Researcher: The target is YbgC, an acyl-CoA thioester hydrolase from Enterobacteriaceae: MVYHASYVAFYERARTEMLRHHHFSQQVLLAERVAFVVRKMTLEYYAPARLDDMLEVQTEITSMRGTALVFTQRIVNAENTLLNEAEVLIVCVDPTQNEASCAS

The starting binder is a nanobody: QVQLVESGGGLVQPGGSLRLSCAASGFTDPITITGWYRQAPGKQRELVARFYSDGGTDYADSVKGRFTISGDNAKNTVYLQMNSLKPEDTAVYYCNAQVILRGAIIITLQYWGQGTQVTVSS

A model of the two together, with the target as the first chain:
């Protein structure tokens, strides 16, 4: 049985991989401190996963405006059964000033 | 920055042909699956065809025998050759790319293009 908090970790790992593909300018990243902060996460739990299940985390960006990104994510099992769905609002901030500063 | 750019849409008479292109750029991992989806007004987006990195292909039943998906690794581009077009093929056609990362869990990252309009009308 997969503990429900583990879905959050799986989702975060997938978002990290996707954000790596969204290249910010190397010079901008070096000159500005940029952190991605989850502002809101909404989860729907449809069915439990078993401990030995091979899980797939599907991730896409469904909205990108200013300093905010919305991710839509899903977890399915090997039988392609939907187990969980999430909508995640992420904002880019300068962690030293707690202000939005992303150049998306 | 990851981009998928569709081109090749337009207005064509029934029975005609069009070739759609999807040019991918900015990907740091190999694309595992590239596909075409379409959405007609008032309908849900539906799969049209998939091109797998190993050369495999899948097609929706409604397009089998009329549409052919292919890839050009040198140009990082996937094509959809659409023959014998029908008014029912009228839709916005979207390129989709999936990067699949395999480990203790499977991570599938999906990317969409902006779409290109295909209109089949006499």
């Amino acid at each position: 049985m997969v503990y429900h908090a583990s879905y959050v970790a799986f989702y975060e790992r997938a978002r990290t991989e996707m954000l790596r593909h969204h290249h910010f300018s190397q010079q901008v990243l070096l000159a500005e401190r940029v952190a991605f902060v989850v502002r809101k996460m909404t989860l729907e739990y449809y069915a439990p996963a078993r401990l030995d299940d091979m899980l797939e985390v599907q991730t896409e960006i469904t909205s990108m405006r200013g300093t905010a990104l919305v991710f839509t994510q899903r977890i399915v099992n090997a039988e392609n059964t939907l187990l969980n769905e999430a909508e995640v609002l992420i904002v880019c901030v300068d962690p030293t000033q707690n202000e939005a500063s992303c150049a998306s | 920055q990851v981009q998928l750019v569709e081109s090749g849409g337009g207005l064509v008479q029934p029975g005609g042909s069009l070739r759609l292109s999807c040019a991918a750029s900015g990907f740091t991992d190999p694309i595992t699956i590239t596909g075409w989806y379409r959405q007609a007004p008032g309908k849900q987006r539906e799969l049209v065809a998939r091109f797998y990195s190993d050369g495999g292909t899948d097609y929706a039943d409604s397009v089998k025998g009329r549409f052919t998906i292919s890839g050009d690794n040198a140009k990082n581009t996937v094509y959809l050759q659409m023959n014998s077009l029908k008014p029912e093929d009228t839709a916005v056609y979207y390129c989709n790319a999936q990067v699949i990362l395999r480990g203790a869990i499977i991570i599938t990252l999906q990317y969409w293009g902006q779409g290109t309009q295909v209109t089949v009308s006499s």

Where does it sit?

Modeller: All structures and outcomes here are computed predictions, untested by experiment. Numbering is sequential along each chain, with no antibody scheme. The binder's CDR3 pairs with a target strand, residues 106, 108 and 110 making backbone hydrogen bonds to target Leu55, Val57 and Thr59. The alternating binder residues, Ile105, Ile107, Leu109 and Tyr111, face a target helix from Phe10 to His21. CDR1 reaches target Arg20 and His21.

Researcher: What happens with Ile106 to Thr and Thr108 to Ser in the binder's CDR3?

Modeller: The pair is predicted to be severely damaging. Ile106 originally rests against target Met54 and Glu56, and Thr108 against Glu56 and Gln58. Losing nonpolar surface may loosen the strand, but the candidate has no reliable placement, so its new contacts are unknown.

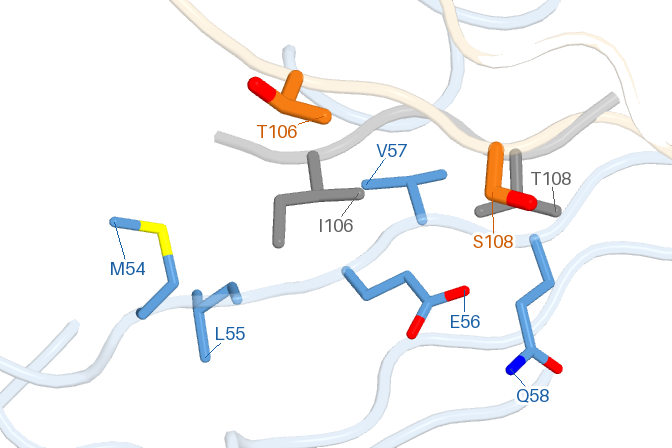
Ile106 to Thr and Thr108 to Ser overlaid on the earlier pose, with old side chains gray, new ones orange and target Met54 through Gln58 blue. Dashes in these pictures mark polar contacts in a single prediction; the text goes by what most predictions agree on, which may be fewer bonds.

Researcher: And Gln110 to His with Tyr111 to Ile?

Modeller: This is predicted to be advantageous and becomes the working design. His110 keeps the backbone bond to target Thr59, while Ile111 retains target Met18 but loses His21. Binder Leu109 now meets that histidine, and framework Val2 reaches target His22, which may explain the gain.

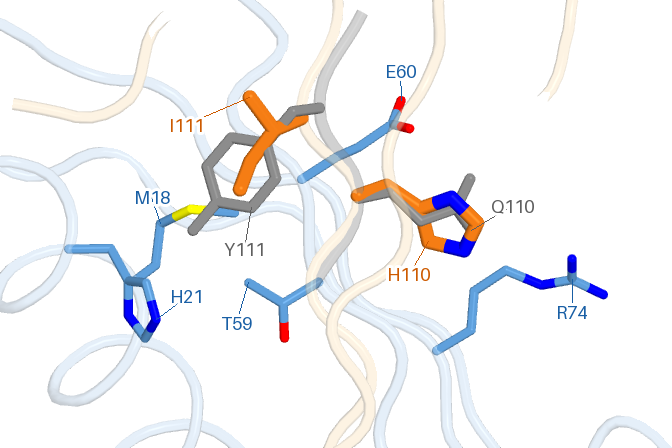
Gln110 to His and Tyr111 to Ile near target Met18, His21 and Thr59.

Researcher: What about Ala104 to Phe, Ile106 to Phe, Ile107 to Thr and Thr108 to Ile?

Modeller: Together they are predicted to be highly damaging, leaving the binding position uncertain. Ile107's contact with target Arg13 and Ala14 may suffer, and isoleucine at 108 lacks the hydroxyl that can bond to target Glu56. No single mutation can be blamed.

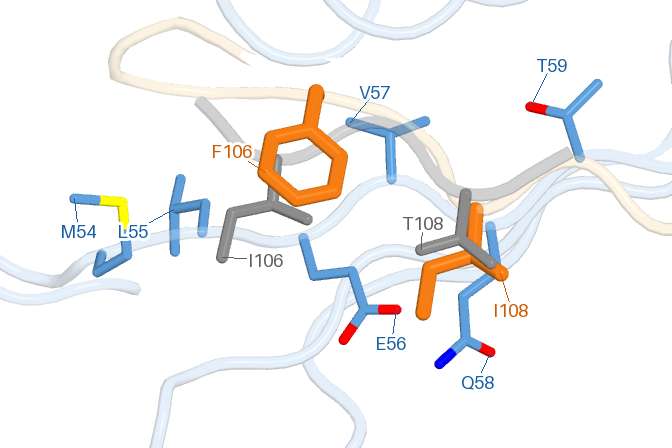
Ile106 to Phe and Thr108 to Ile overlaid on the earlier pose beside target Met54 through Thr59.

Researcher: How about Asp29 to Glu in CDR1, with Ala104 to Trp, Leu109 to Val and Ile111 to Val?

Modeller: That set is predicted to be very damaging, and no dependable complex emerges. Binder Leu109 and Ile111 both cover target Met18, so shortening them plausibly leaves the helix poorly covered.

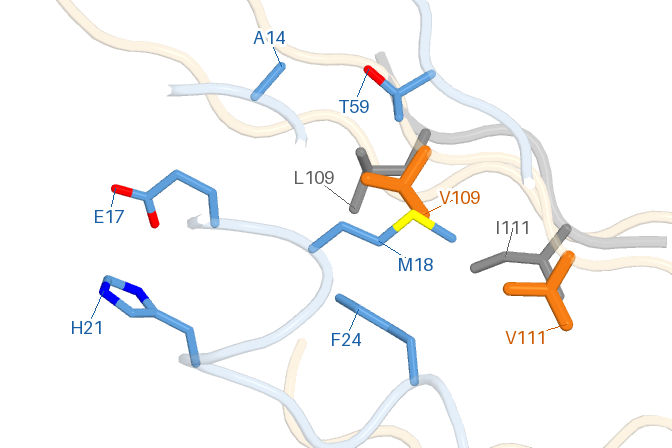
Leu109 to Val and Ile111 to Val near target Glu17, Met18 and His21.

Researcher: Gly26 to Ser in CDR1, with Ile107 to Trp?

Modeller: These are predicted to be strongly damaging. Gly26 only grazes target His21, whereas Ile107 lies against the helix at Arg13 and Ala14. Tryptophan may be too bulky there, although the new pose is too uncertain to confirm it.

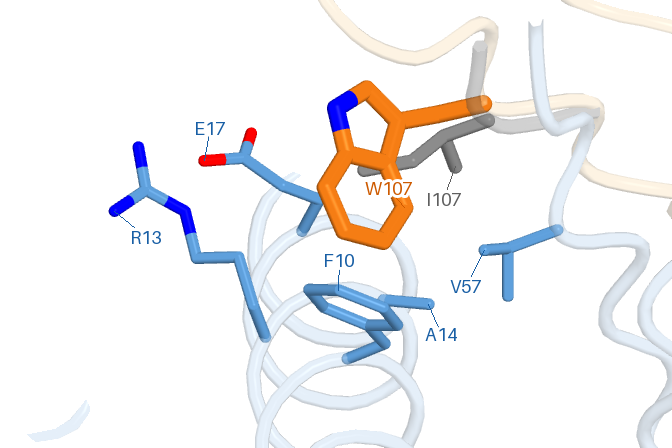
Ile107 to Trp among target Phe10, Arg13 and Ala14.

Researcher: What do Asp29 to Tyr, Ile105 to Leu and Leu109 to Glu do?

Modeller: They are predicted to be severely damaging, with no trustworthy placement. Leu109 normally touches target Glu17, Met18 and His21, so glutamate would probably bury a charge beside another acid. Asp29's hydrogen bond to target His21 is also at risk.

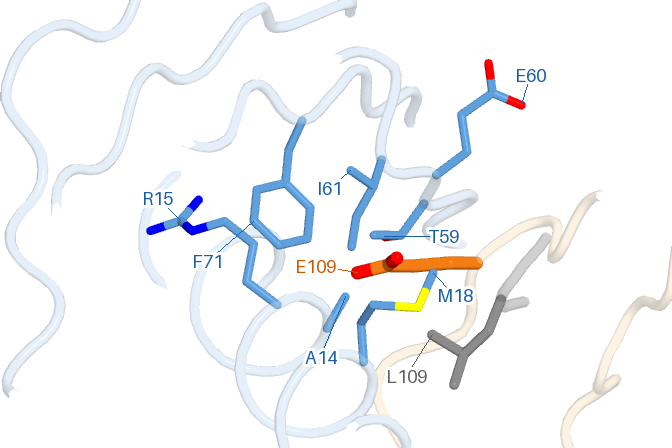
Leu109 to Glu overlaid on the earlier pose near target Ala14, Met18 and Thr59.

Researcher: And Val99 to Ile, Thr108 to Ala and Leu109 to Val, all in CDR3?

Modeller: The combination is predicted to be highly damaging, and its contacts cannot be read reliably. Alanine cannot reproduce Thr108's side-chain hydrogen bond to target Glu56, and valine may fall short of the helix surface that Leu109 reaches.

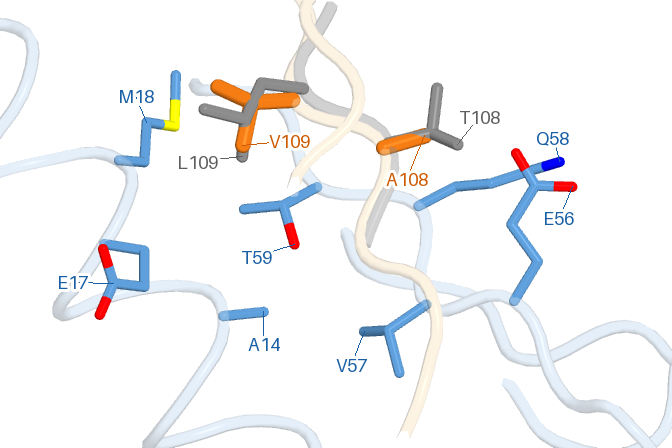
Thr108 to Ala and Leu109 to Val with target Met18, Glu56 and Gln58.

Researcher: Ile106 to Glu with Ile107 to Phe?

Modeller: This pair is predicted to be very damaging. The pose is unresolved, but Glu106 might repel target Glu56, which the isoleucine lies against, and a rigid ring at 107 might crowd target Ala14.

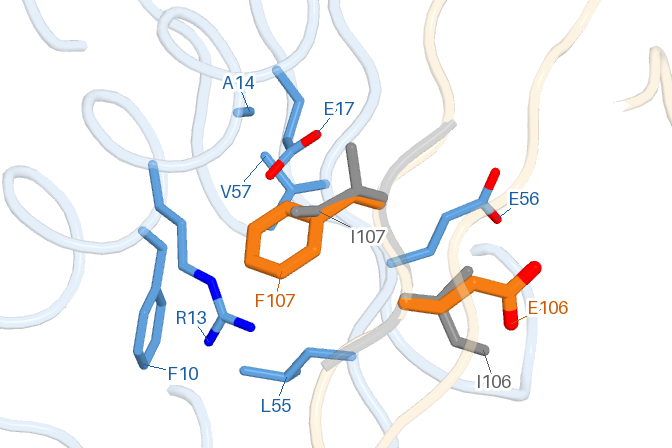
Ile106 to Glu and Ile107 to Phe with target Arg13, Ala14 and Glu56.

Researcher: What about Thr28 to Val in CDR1, plus Leu101 to Arg, Ile106 to Val and Ile111 to Met?

Modeller: They are predicted to be tolerated, with essentially no net change, so the working design stays. Val106 preserves the strand contacts, and Val28 and Met111 lean on target His21. Arg101 turns a packing contact with target Glu17 into a salt bridge, but approaches the positive target Arg20. Binder Asp29 also nears Glu17, and the contacts gained earlier by Val2 and Leu109 disappear. Gains and losses may cancel.

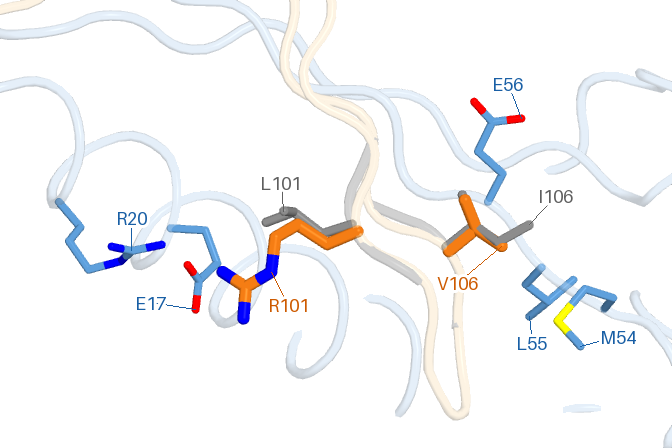
Ile106 to Val and Leu101 to Arg with target Glu17, Arg20, Met54 and Glu56.

Researcher: Thr28 to Ile, Ile105 to Val, Ile106 to Asn and His110 to Trp?

Modeller: Those are predicted to be strongly damaging, leaving no credible docking. Polar asparagine may poorly replace Ile106 against target Met54, and valine offers target Phe10 less surface than Ile105 does.

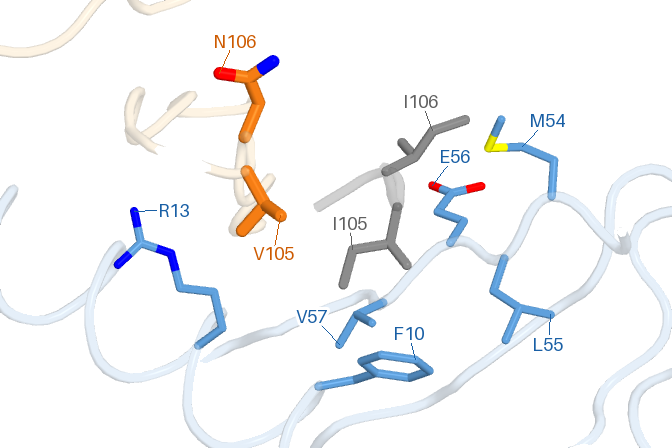
Ile105 to Val and Ile106 to Asn overlaid on the earlier pose near target Phe10, Met54 and Glu56.

Researcher: How do Ile105 to Lys and Thr108 to Arg fare?

Modeller: They are predicted to be severely damaging. Arginine might seem to suit target Glu56, but no reliable pose supports that pairing. Lysine puts a charge where Ile105 meets target Phe10, probably a poor exchange.

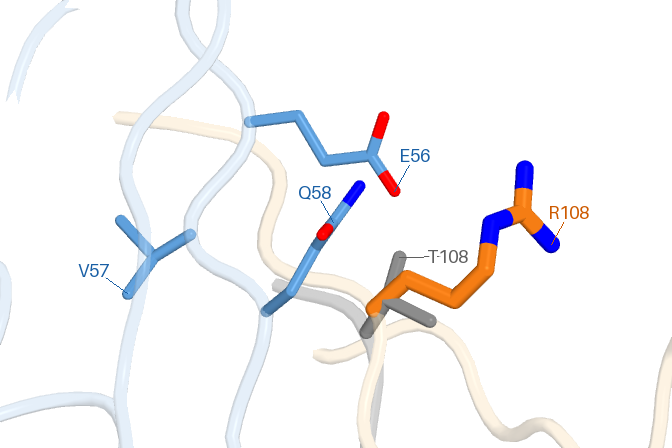
Thr108 to Arg overlaid on the earlier pose beside target Glu56, Val57 and Gln58.

Researcher: Ile105 to Met, Ile107 to Tyr and Thr108 to Ile?

Modeller: This candidate's mutations are predicted to be highly damaging, and its placement is doubtful. It repeats two suspected liabilities: a large ring facing target Arg13 and Ala14, and no hydroxyl beside target Glu56.

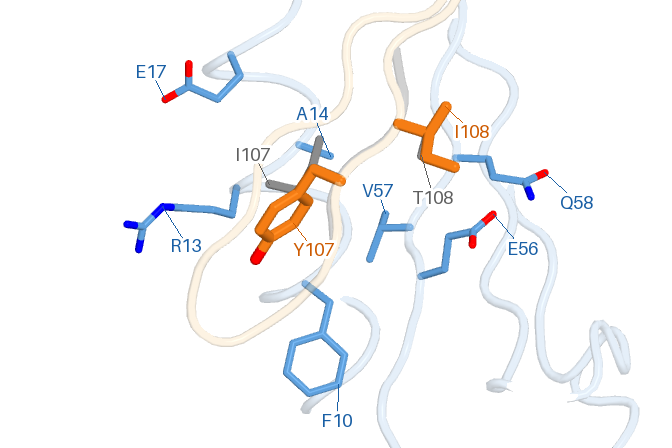
Thr108 to Ile and Ile107 to Tyr with target Arg13, Ala14 and Glu56.

Researcher: What about Val99 to Ile, Thr108 to Ser and Ile111 to Trp?

Modeller: These are predicted to be advantageous, and all enter the working design. Ile99 settles against target His21, which valine only brushes. Trp111 extends from target Met18 to His21 and His22, hydrogen bonding to the latter. Binder Val2 trades its His21 contact for a backbone bond to His22, and Thr28 meets target His23. Ser108 loses the hydrogen bond to target Glu56 but keeps the strand pairing. Better coverage of the histidines probably helps, and serine's acceptance here casts suspicion on Ile106 to Thr in the first candidate.

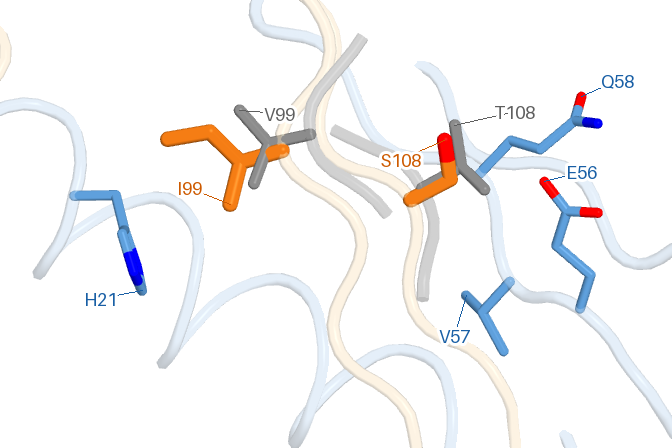
Thr108 to Ser and Val99 to Ile with target His21, Glu56 and Gln58.

Researcher: And Leu101 to Met, Ile106 to Phe and His110 to Thr?

Modeller: That combination is predicted to be very damaging, even though the strand pairing survives. Met101 keeps target Glu17 but loses His21, Val2 lets go of target His22, and Trp111 no longer rests against it. The loss may arise around those histidines, as the contacts at 106 and 110 are unchanged.

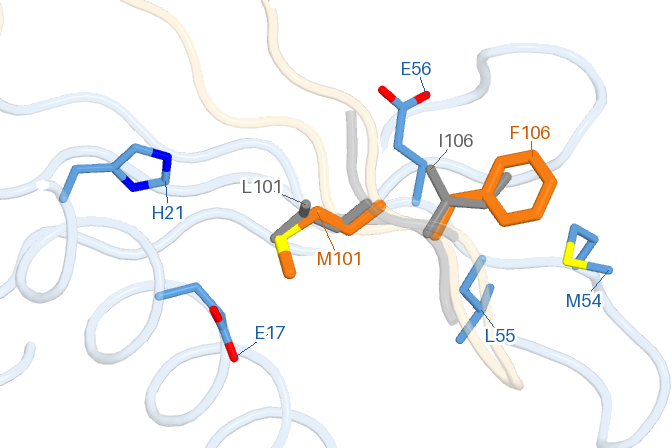
Ile106 to Phe and Leu101 to Met with target Glu17, His21, Met54 and Glu56.

Researcher: Gly26 to Arg, with Gln98 to Arg, Ile105 to Pro and His110 to Tyr in CDR3?

Modeller: The set is predicted to be advantageous and is carried forward. Arg98 forms a salt bridge with target Glu56, where glutamine has no lasting contact. Pro105 adds target Leu55 and Val57 to Phe10, suggesting its compact ring suits that hydrophobic patch. Tyr110 adds contact with target Gln58. Binder Ser108 and Gln1 gain hydrogen bonds to target Glu56 and His22, respectively, while Arg26 remains peripheral. The individual contributions cannot be separated.

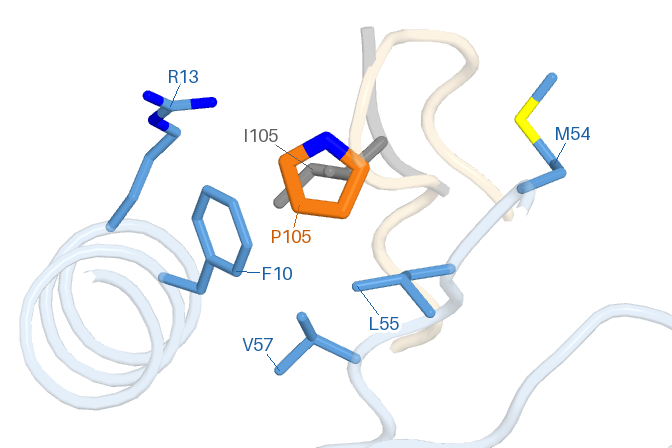
Ile105 to Pro among target Phe10, Leu55 and Val57.

Researcher: What about Arg26 to Gly and Ile33 to Val in CDR1, with Leu109 to Ile?

Modeller: They are predicted to be damaging, so they are not kept. Positions 26 and 33 have little or no target contact either way. Ile109 retains target Met18 and His21 but loses Glu17, hinting that branching nearer the backbone fits less well.

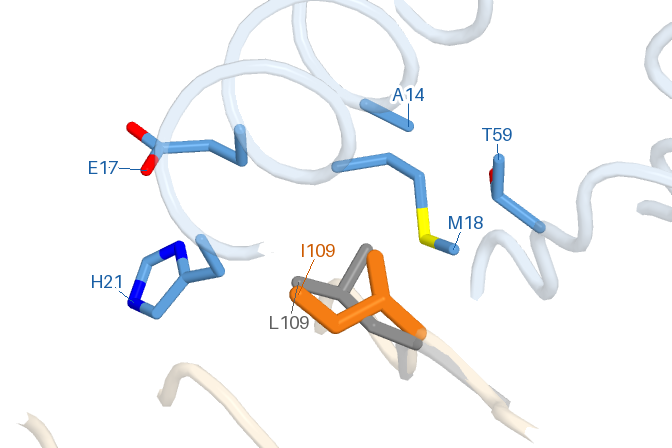
Leu109 to Ile beside target Glu17, Met18 and His21.

Researcher: Which design is best overall?

Modeller: The one carrying Arg26, Arg98, Ile99, Pro105, Ser108, Tyr110 and Trp111. It is predicted to be far better than the start, with a confidently modelled interface: QVQLVESGGGLVQPGGSLRLSCAASRFTDPITITGWYRQAPGKQRELVARFYSDGGTDYADSVKGRFTISGDNAKNTVYLQMNSLKPEDTAVYYCNARIILRGAPIISLYWWGQGTQVTVSS

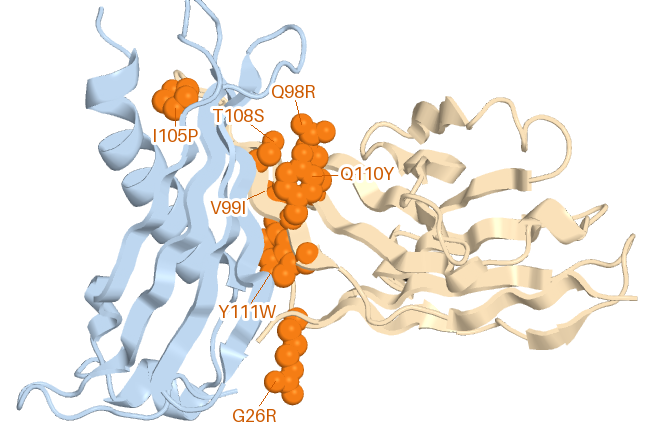
The final complex, with the target pale blue, the binder pale orange and side chains that differ from the start as orange spheres.

Researcher: What does this target want from a binder?

Modeller: The predictions favor a CDR3 strand paired with target Leu55, Val57 and Thr59, with isoleucine or valine at binder 106, serine or threonine at 108, and tyrosine at 110. Nearby, Arg98 complements target Glu56. Facing the helix, they favor compact Pro105, aliphatic Ile107 and Leu109, and Ile99, Leu101 and Trp111 around target His21, with the tryptophan and the binder's N-terminus holding His22.

They disfavor aromatics or threonine at 107, polar residues or phenylalanine at 106, charge at 105 or 109, valine or isoleucine at 109, and losing the hydroxyl at 108. Because the mutations come in groups, each preference remains an inference.